# Nanobody variants against a (2Fe-2S) ferredoxin domain protein

The target was a (2Fe-2S) ferredoxin domain-containing protein from Oscillochloridaceae.

Target sequence: MGKRDRERGPSIEQVARNGQPCIAVCGGKHCLRAGGGMIQQAAEAAVQEAGLTQAVTVVQTRCQDFCDDGPVLTLVPGMYPYLRLCPVSTRQIVLEHVRDGRPVLEKLHRRMRKRLARKLDLD

Starting nanobody, numbered sequentially along the chain: QLQLVESGGGLVQPGGSLRLSCEASGFILDLSVMGWYRQAPGKQRELVAYIDSAGSTNYADSVKGRFTISRDNAKNTVYLQMNSLRPEDTAIYYCAKAVGSDMPDSELYWGKGTPVTVSS

This is the structural model for those sequences.
Amino acid sequence: MGKRDRERGPSIEQVARNGQPCIAVCGGKHCLRAGGGMIQQAAEAAVQEAGLTQAVTVVQTRCQDFCDDGPVLTLVPGMYPYLRLCPVSTRQIVLEHVRDGRPVLEKLHRRMRKRLARKLDLD
Amino acid sequence: QLQLVESGGGLVQPGGSLRLSCEASGFILDLSVMGWYRQAPGKQRELVAYIDSAGSTNYADSVKGRFTISRDNAKNTVYLQMNSLRPEDTAIYYCAKAVGSDMPDSELYWGKGTPVTVSS
Repeated sequence: MGKRDRERGPSIEQVARNGQPCIAVCGGKHCLRAGGGMIQQAAEAAVQEAGLTQAVTVVQTRCQDFCDDGPVLTLVPGMYPYLRLCPVSTRQIVLEHVRDGRPVLEKLHRRMRKRLARKLDLD
Repeated sequence: QLQLVESGGGLVQPGGSLRLSCEASGFILDLSVMGWYRQAPGKQRELVAYIDSAGSTNYADSVKGRFTISRDNAKNTVYLQMNSLRPEDTAIYYCAKAVGSDMPDSELYWGKGTPVTVSS
């Protein structure tokens, strides 16, 4: 009997193709062991706090291939991977990036951080 | 600093067309509900159209079939194509970003506005 938790729920690619705005929490085994359940709860609470329950959903996905950097969530659309999260940083991401459009650069994957640097050139 | 900058307004004859643009700087639009409001002299500011991050659109009854809202997330820009313009469309048009999930009920960030005059 093999490992079945990787095969449950949508992949990040399926979520992205769906086109619905969401906060995709990595449900891979390593991310869940690192605290992914707490990240999902924090994201759901922050969505409620921000008044965003009709604008964005929180979904759990299969492994997103950042397992050494868990817990992970990715914002869709735009595909913004956030790494090494805790409940505090998860709330921050929802309020600053999802609500206000201001990425939280210190937790953002470095490739995406570089891509956004010019767009967010703040004086 | 968060900014929304509208452009493309001007003077046009009835039946004419204008395309308004709204470019964001200091933040990323692609997860946001974005919209256009307008305010005629002596009237309250009213919702014209909005578009969510999935591309779903909504229009005030007075502009359905004549106006089209769209977004280009790569350019961090929202557009309002206005066709078959009428004198009652005369107003200052504002781009807005919702803080919450529903444009009419949300706290909004506003642009500076771009004036549109429809007159012969």

All structures and binding effects described here were predicted by computation rather than measured.

## The CDR3 and CDR1 contacts

The starting design served as the first reference. S101Y replaced Ser101 in CDR3, which hydrogen-bonded to the backbone of target Gly51 through both its own backbone and its hydroxyl, and lay against target Leu52, Gln54 and Ala55. Against the target, the S101Y form was predicted to perform worse than the reference. It had no reliable bound structure, but the ring was probably too bulky for such a close approach.

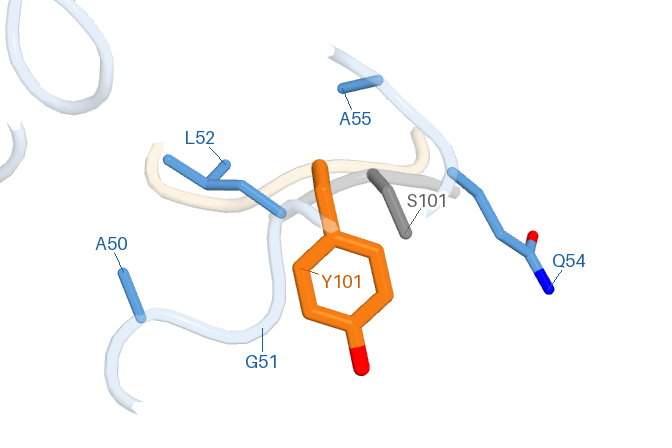
S101Y near target Gly51, Leu52, Gln54 and Ala55, with the old side chain gray, the new one orange and target residues blue. Dashes in these pictures mark polar contacts in a single prediction; the text follows the consensus of the predictions, so the two can differ.

G26F changed a CDR1 glycine that only grazed target Arg102 and Leu120. With G26F in place, predicted binding fell. The nanobody could not be placed with confidence; the loop may have needed glycine's flexibility or lacked room for a ring.

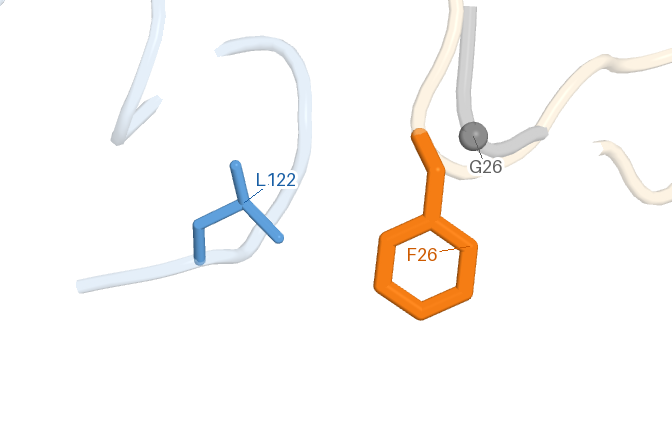
G26F with target Leu122.

D30S shortened CDR1 Asp30, which rested against target Tyr80 and hydrogen-bonded to it. Judged against the reference, D30S conferred diminished binding in the prediction. The new contacts were uncertain, but a short, neutral serine was plausibly a poorer partner than a carboxylate for the tyrosine hydroxyl.

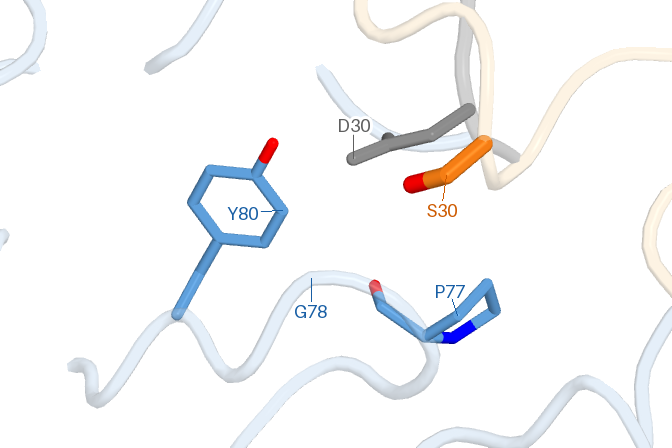
D30S laid onto the reference pose, beside target Pro77, Gly78 and Tyr80.

I28L altered CDR1 Ile28, which contacted target Pro103, Lys119 and Leu120 and shared a backbone hydrogen bond with target Gly101. Its computed effect was to improve binding, and this variant became the reference. Leu28 kept that bond and the contacts with target Pro103 and Leu120, and reached target Tyr80 and Leu116 instead of Lys119. Moving the branch one carbon outward probably suited this largely hydrophobic patch.

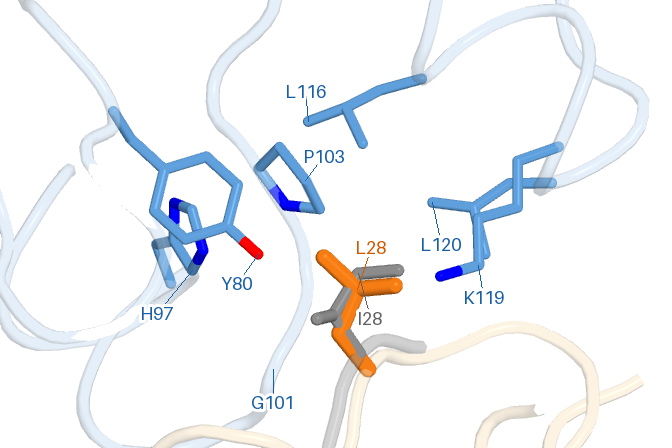
I28L among target Tyr80, Gly101, Pro103, Leu116 and Leu120.

## CDR2 and the CDR3 loop

S53G+A54G+V99R changed two loops. In CDR2, Ser53 lay against target Pro21 and Pro77, and Ala54 brushed target Gly19, Gln20 and Pro21; in CDR3, Val99 leaned on target Arg99. Once these substitutions were made, the binder was expected to grip the target more tightly, and all three joined I28L in the reference.

Both glycines made only glancing contact. The binder's new Arg99 lay against the target's Arg99 and formed a salt bridge with target Asp100. That attraction may have outweighed the repulsion between the arginines, although trimming CDR2 could also have explained the gain.

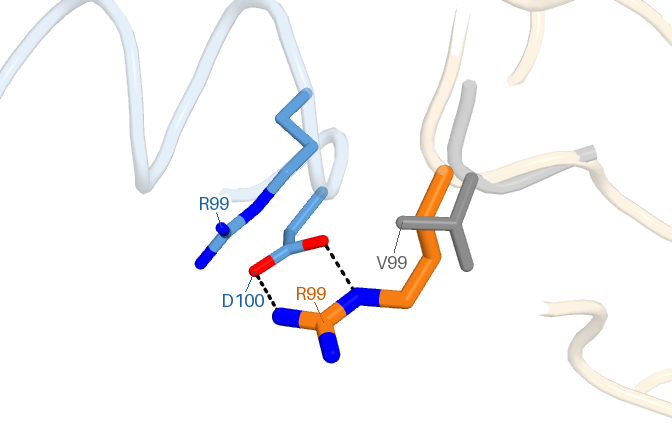
V99R beside target Arg99 and Asp100.

G54A restored the methyl group where binder Gly54 skimmed target Gly19, Gln20 and Pro21. According to the prediction, it made the binder no better or worse at holding the target, and the reference kept glycine. Ala54 made the same faint contacts, suggesting that the preceding gain came from S53G, V99R or both.

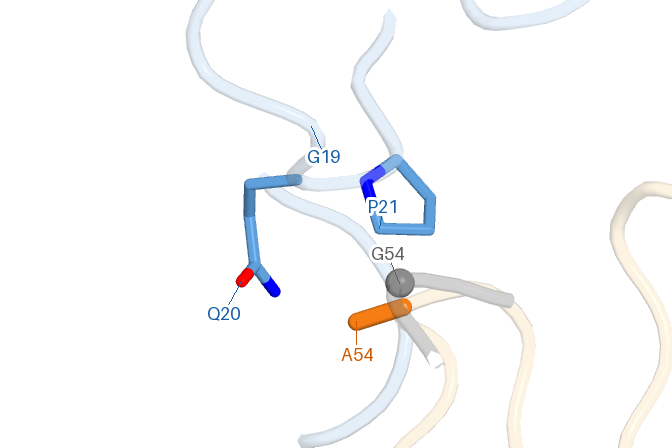
G54A beside target Gly19, Gln20 and Pro21.

G53I enlarged the neighbouring binder glycine, which lightly touched target Gly19, Pro21 and Pro77. The G53I form was predicted to perform far worse than the reference. No dependable pose emerged, but a branched side chain may have crowded the target's prolines or strained the CDR2 turn.

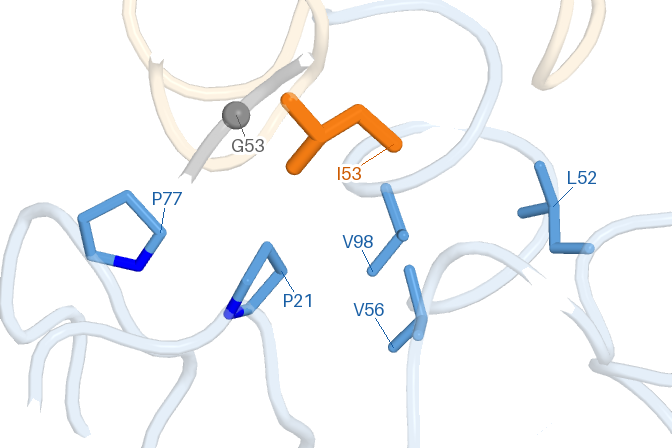
G53I with target Pro21, Leu52, Val56, Pro77 and Val98.

G53L+G54H+G100E replaced both CDR2 glycines, near target Pro21, along with CDR3 Gly100, which grazed target Gly51, Leu52 and Ala55. With these in place, modelled binding fell sharply. The bound arrangement was unresolved. Bulk at position 53 was again a plausible cause, though its effect could not be separated from the others.

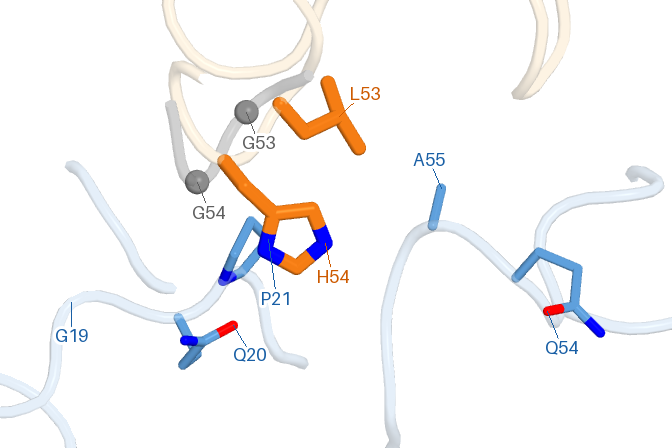
G53L+G54H with target Gly19, Gln20, Pro21, Gln54 and Ala55.

S101G removed the side chain of binder Ser101, which in this reference hydrogen-bonded to the target backbone from Gly51 through Ala55. Judged against the reference, S101G conferred essentially no change in predicted binding, and serine was retained. Gly101 kept only the backbone-to-backbone bond with target Gly51, so a close fit seemed to matter more than the hydroxyl's bonds.

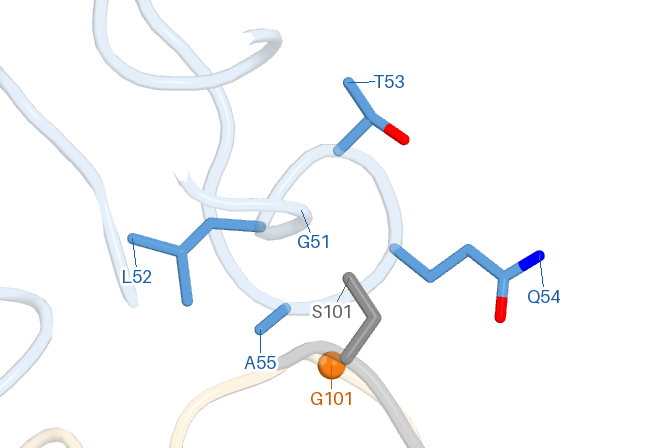
S101G beside the target stretch from Gly51 to Ala55.

D52T replaced CDR2 Asp52, which had no persistent contact with the target. What this variant did to computed binding was improve it, and it became the reference. Thr52 made no steady contact either, and binder Leu31 lost its contact with target Pro77. The contacts did not explain the gain; altered loop shape or charge was one possibility.

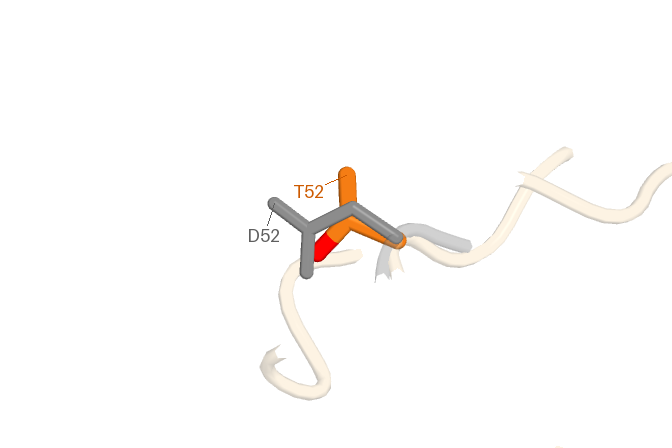
D52T, with no target residue close enough to be drawn.

K97H changed CDR3 Lys97, which hydrogen-bonded to the backbone of target Arg99 and lay against target Asp100. Once K97H was made, the binder was expected to grip far more loosely than the reference. His97 still touched that aspartate but lost the hydrogen bond. Binder Ser101 also lost its bonds to target Gln54 and Ala55, while binder Leu31 regained target Pro77. The shorter, mostly neutral histidine probably could not anchor CDR3 as lysine did.

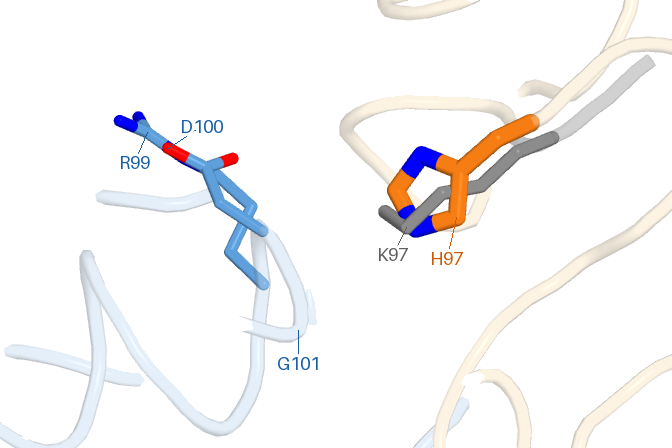
K97H beside target Arg99, Asp100 and Gly101.

## The surfaces around target Tyr80 and Gly51

L28I+G100F+S101A altered binder Leu28, seated between target Tyr80, Pro103 and the helix bearing Leu120, together with binder Gly100 and Ser101, which respectively brushed and hydrogen-bonded to the segment around target Gly51. According to the prediction, the combination made the binder much worse at holding the target. No trustworthy pose was obtained. Undoing I28L probably contributed, and phenylalanine may have crowded CDR3, but no single substitution could be blamed.

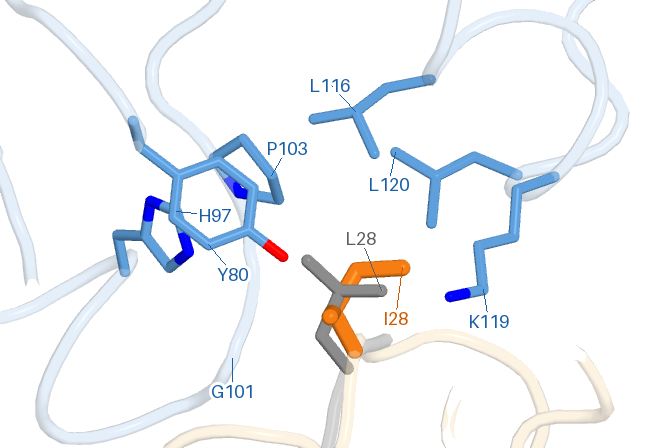
L28I among target Tyr80, Pro103, Leu116, Lys119 and Leu120.

D30I put a hydrocarbon side chain where binder Asp30 hydrogen-bonded to target Tyr80. Against the target, the D30I form performed far worse than the reference in the prediction. Its contacts could not be assigned, but isoleucine's side chain cannot form that bond, and its branching may have added a steric cost.

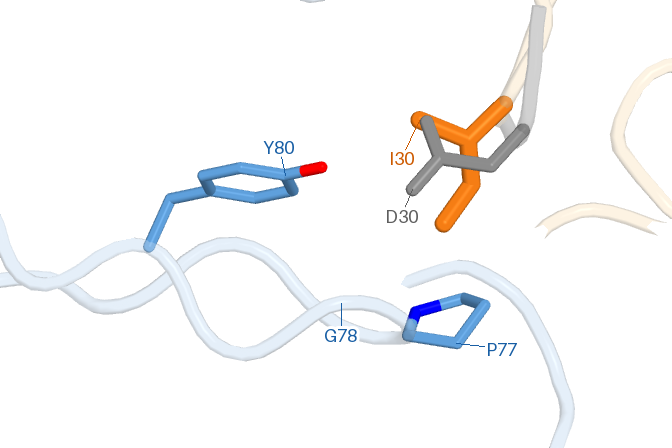
D30I near target Pro77, Gly78 and Tyr80.

L31F enlarged CDR1 Leu31, which rested on target Leu75. With L31F in place, predicted binding fell. Yet Phe31 kept that contact and added target Pro21, Val76, Pro77, Tyr80, His97 and Val98. These contacts did not account for the loss; the ring may have touched more of the target while fitting it less comfortably.

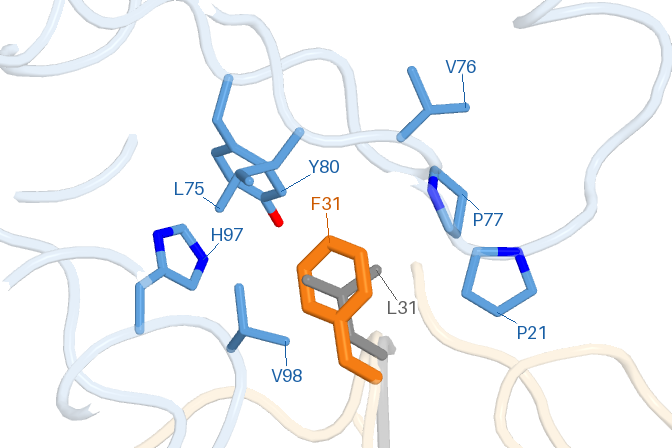
L31F among target Pro21, Leu75, Pro77, Tyr80, His97 and Val98.

D30W exchanged binder Asp30, the hydrogen-bond partner of target Tyr80, for an indole-bearing residue. Judged against the reference, it conferred greatly diminished binding in the model. Trp30 spread over target Leu75, Val76, Pro77, Tyr80, His97 and Val98, hydrogen-bonding to the Pro77 backbone instead of Tyr80.

Elsewhere, binder Leu31 moved from target Leu75 to Val56, binder Leu2 left target Arg102, and binder Ser101 lost its backbone-to-backbone bond with target Gly51. Accommodating the indole apparently displaced the wider interface.

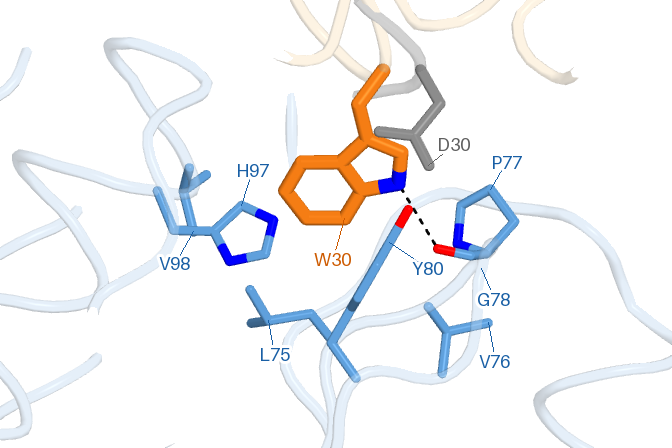
D30W among target Leu75, Val76, Pro77, Tyr80, His97 and Val98.

S101T added a methyl group to binder Ser101, then hydrogen-bonded to the backbone of target Gly51, Leu52, Gln54 and Ala55. Its predicted effect was to reduce binding greatly. Thr101 touched target Leu52 and Gln54 but made none of those bonds, while binder Leu31 regained target Pro77. Since glycine was tolerated here and tyrosine was not, extra bulk probably held the two backbones apart.

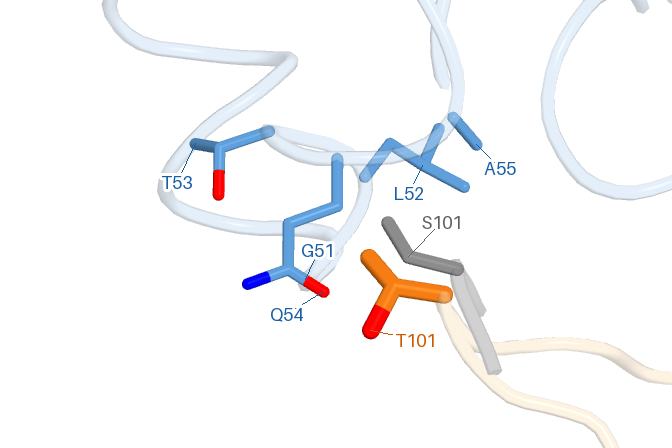
S101T beside target Gly51, Leu52, Thr53, Gln54 and Ala55.

D30E+L31M+G100I changed binder Asp30 at target Tyr80, binder Leu31 at target Leu75, and binder Gly100, which skimmed target Ala50, Gly51 and Leu52. Once these substitutions were made, the binder was expected to hold the target far more loosely than the reference. Its placement was uncertain. Glutamate may have been too long or isoleucine too bulky, but the effects were not isolated.

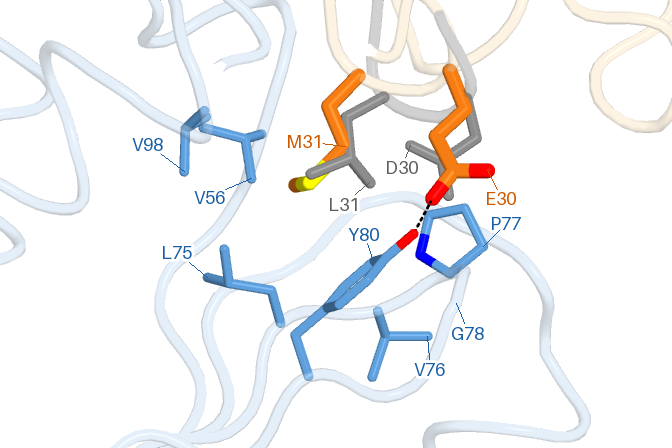
D30E+L31M with target Val56, Leu75, Pro77, Tyr80 and Val98.

## What the target wants from a binder

The best design carried I28L+D52T+S53G+A54G+V99R. It was predicted to bind far better than the starting nanobody, through a confidently modelled interface.

Final sequence: QLQLVESGGGLVQPGGSLRLSCEASGFLLDLSVMGWYRQAPGKQRELVAYITGGGSTNYADSVKGRFTISRDNAKNTVYLQMNSLRPEDTAIYYCAKARGSDMPDSELYWGKGTPVTVSS

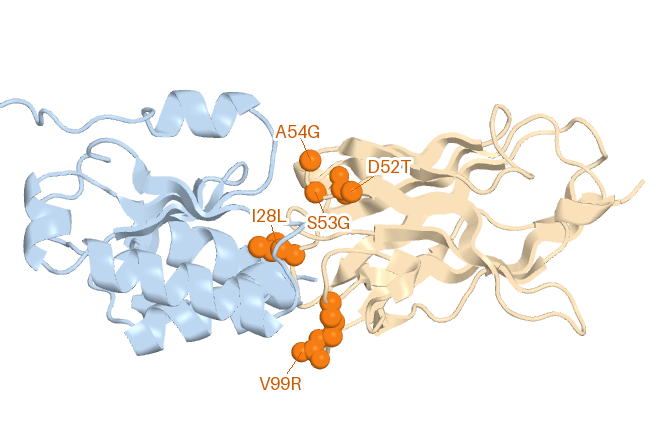
The final complex, with the target pale blue, the binder pale orange and side chains that differ from the start as orange spheres.

In CDR1, the predictions favored Leu28 in the hydrophobic patch around target Pro103, Leu116 and Leu120, with its backbone bonded to target Gly101. They also favored Asp30 as the partner of target Tyr80, and leucine over phenylalanine at binder position 31. Binder Phe27 and Leu2 added contacts with target Gly101 and Arg102, respectively, but were never varied.

In CDR3, they favored the long hydrogen-bond donor Lys97, and a serine or glycine at position 101 that could approach the backbone of target Gly51. Binder Arg99, paired with target Asp100, and Gly53 in CDR2 were favored together, although their shares of the gain remained unknown. Elsewhere in CDR2, position 54 accepted glycine or alanine, and threonine was preferred to aspartate at 52 despite making no steady contact.

The predictions argued against replacing binder Asp30 or Lys97 and against adding bulk at binder positions 26, 31, 53 and 101. The same may apply to binder Gly100, which was changed only in combinations. Overall, they favored a close fit that preserved the existing hydrogen bonds over large aromatic side chains that touched more of the target.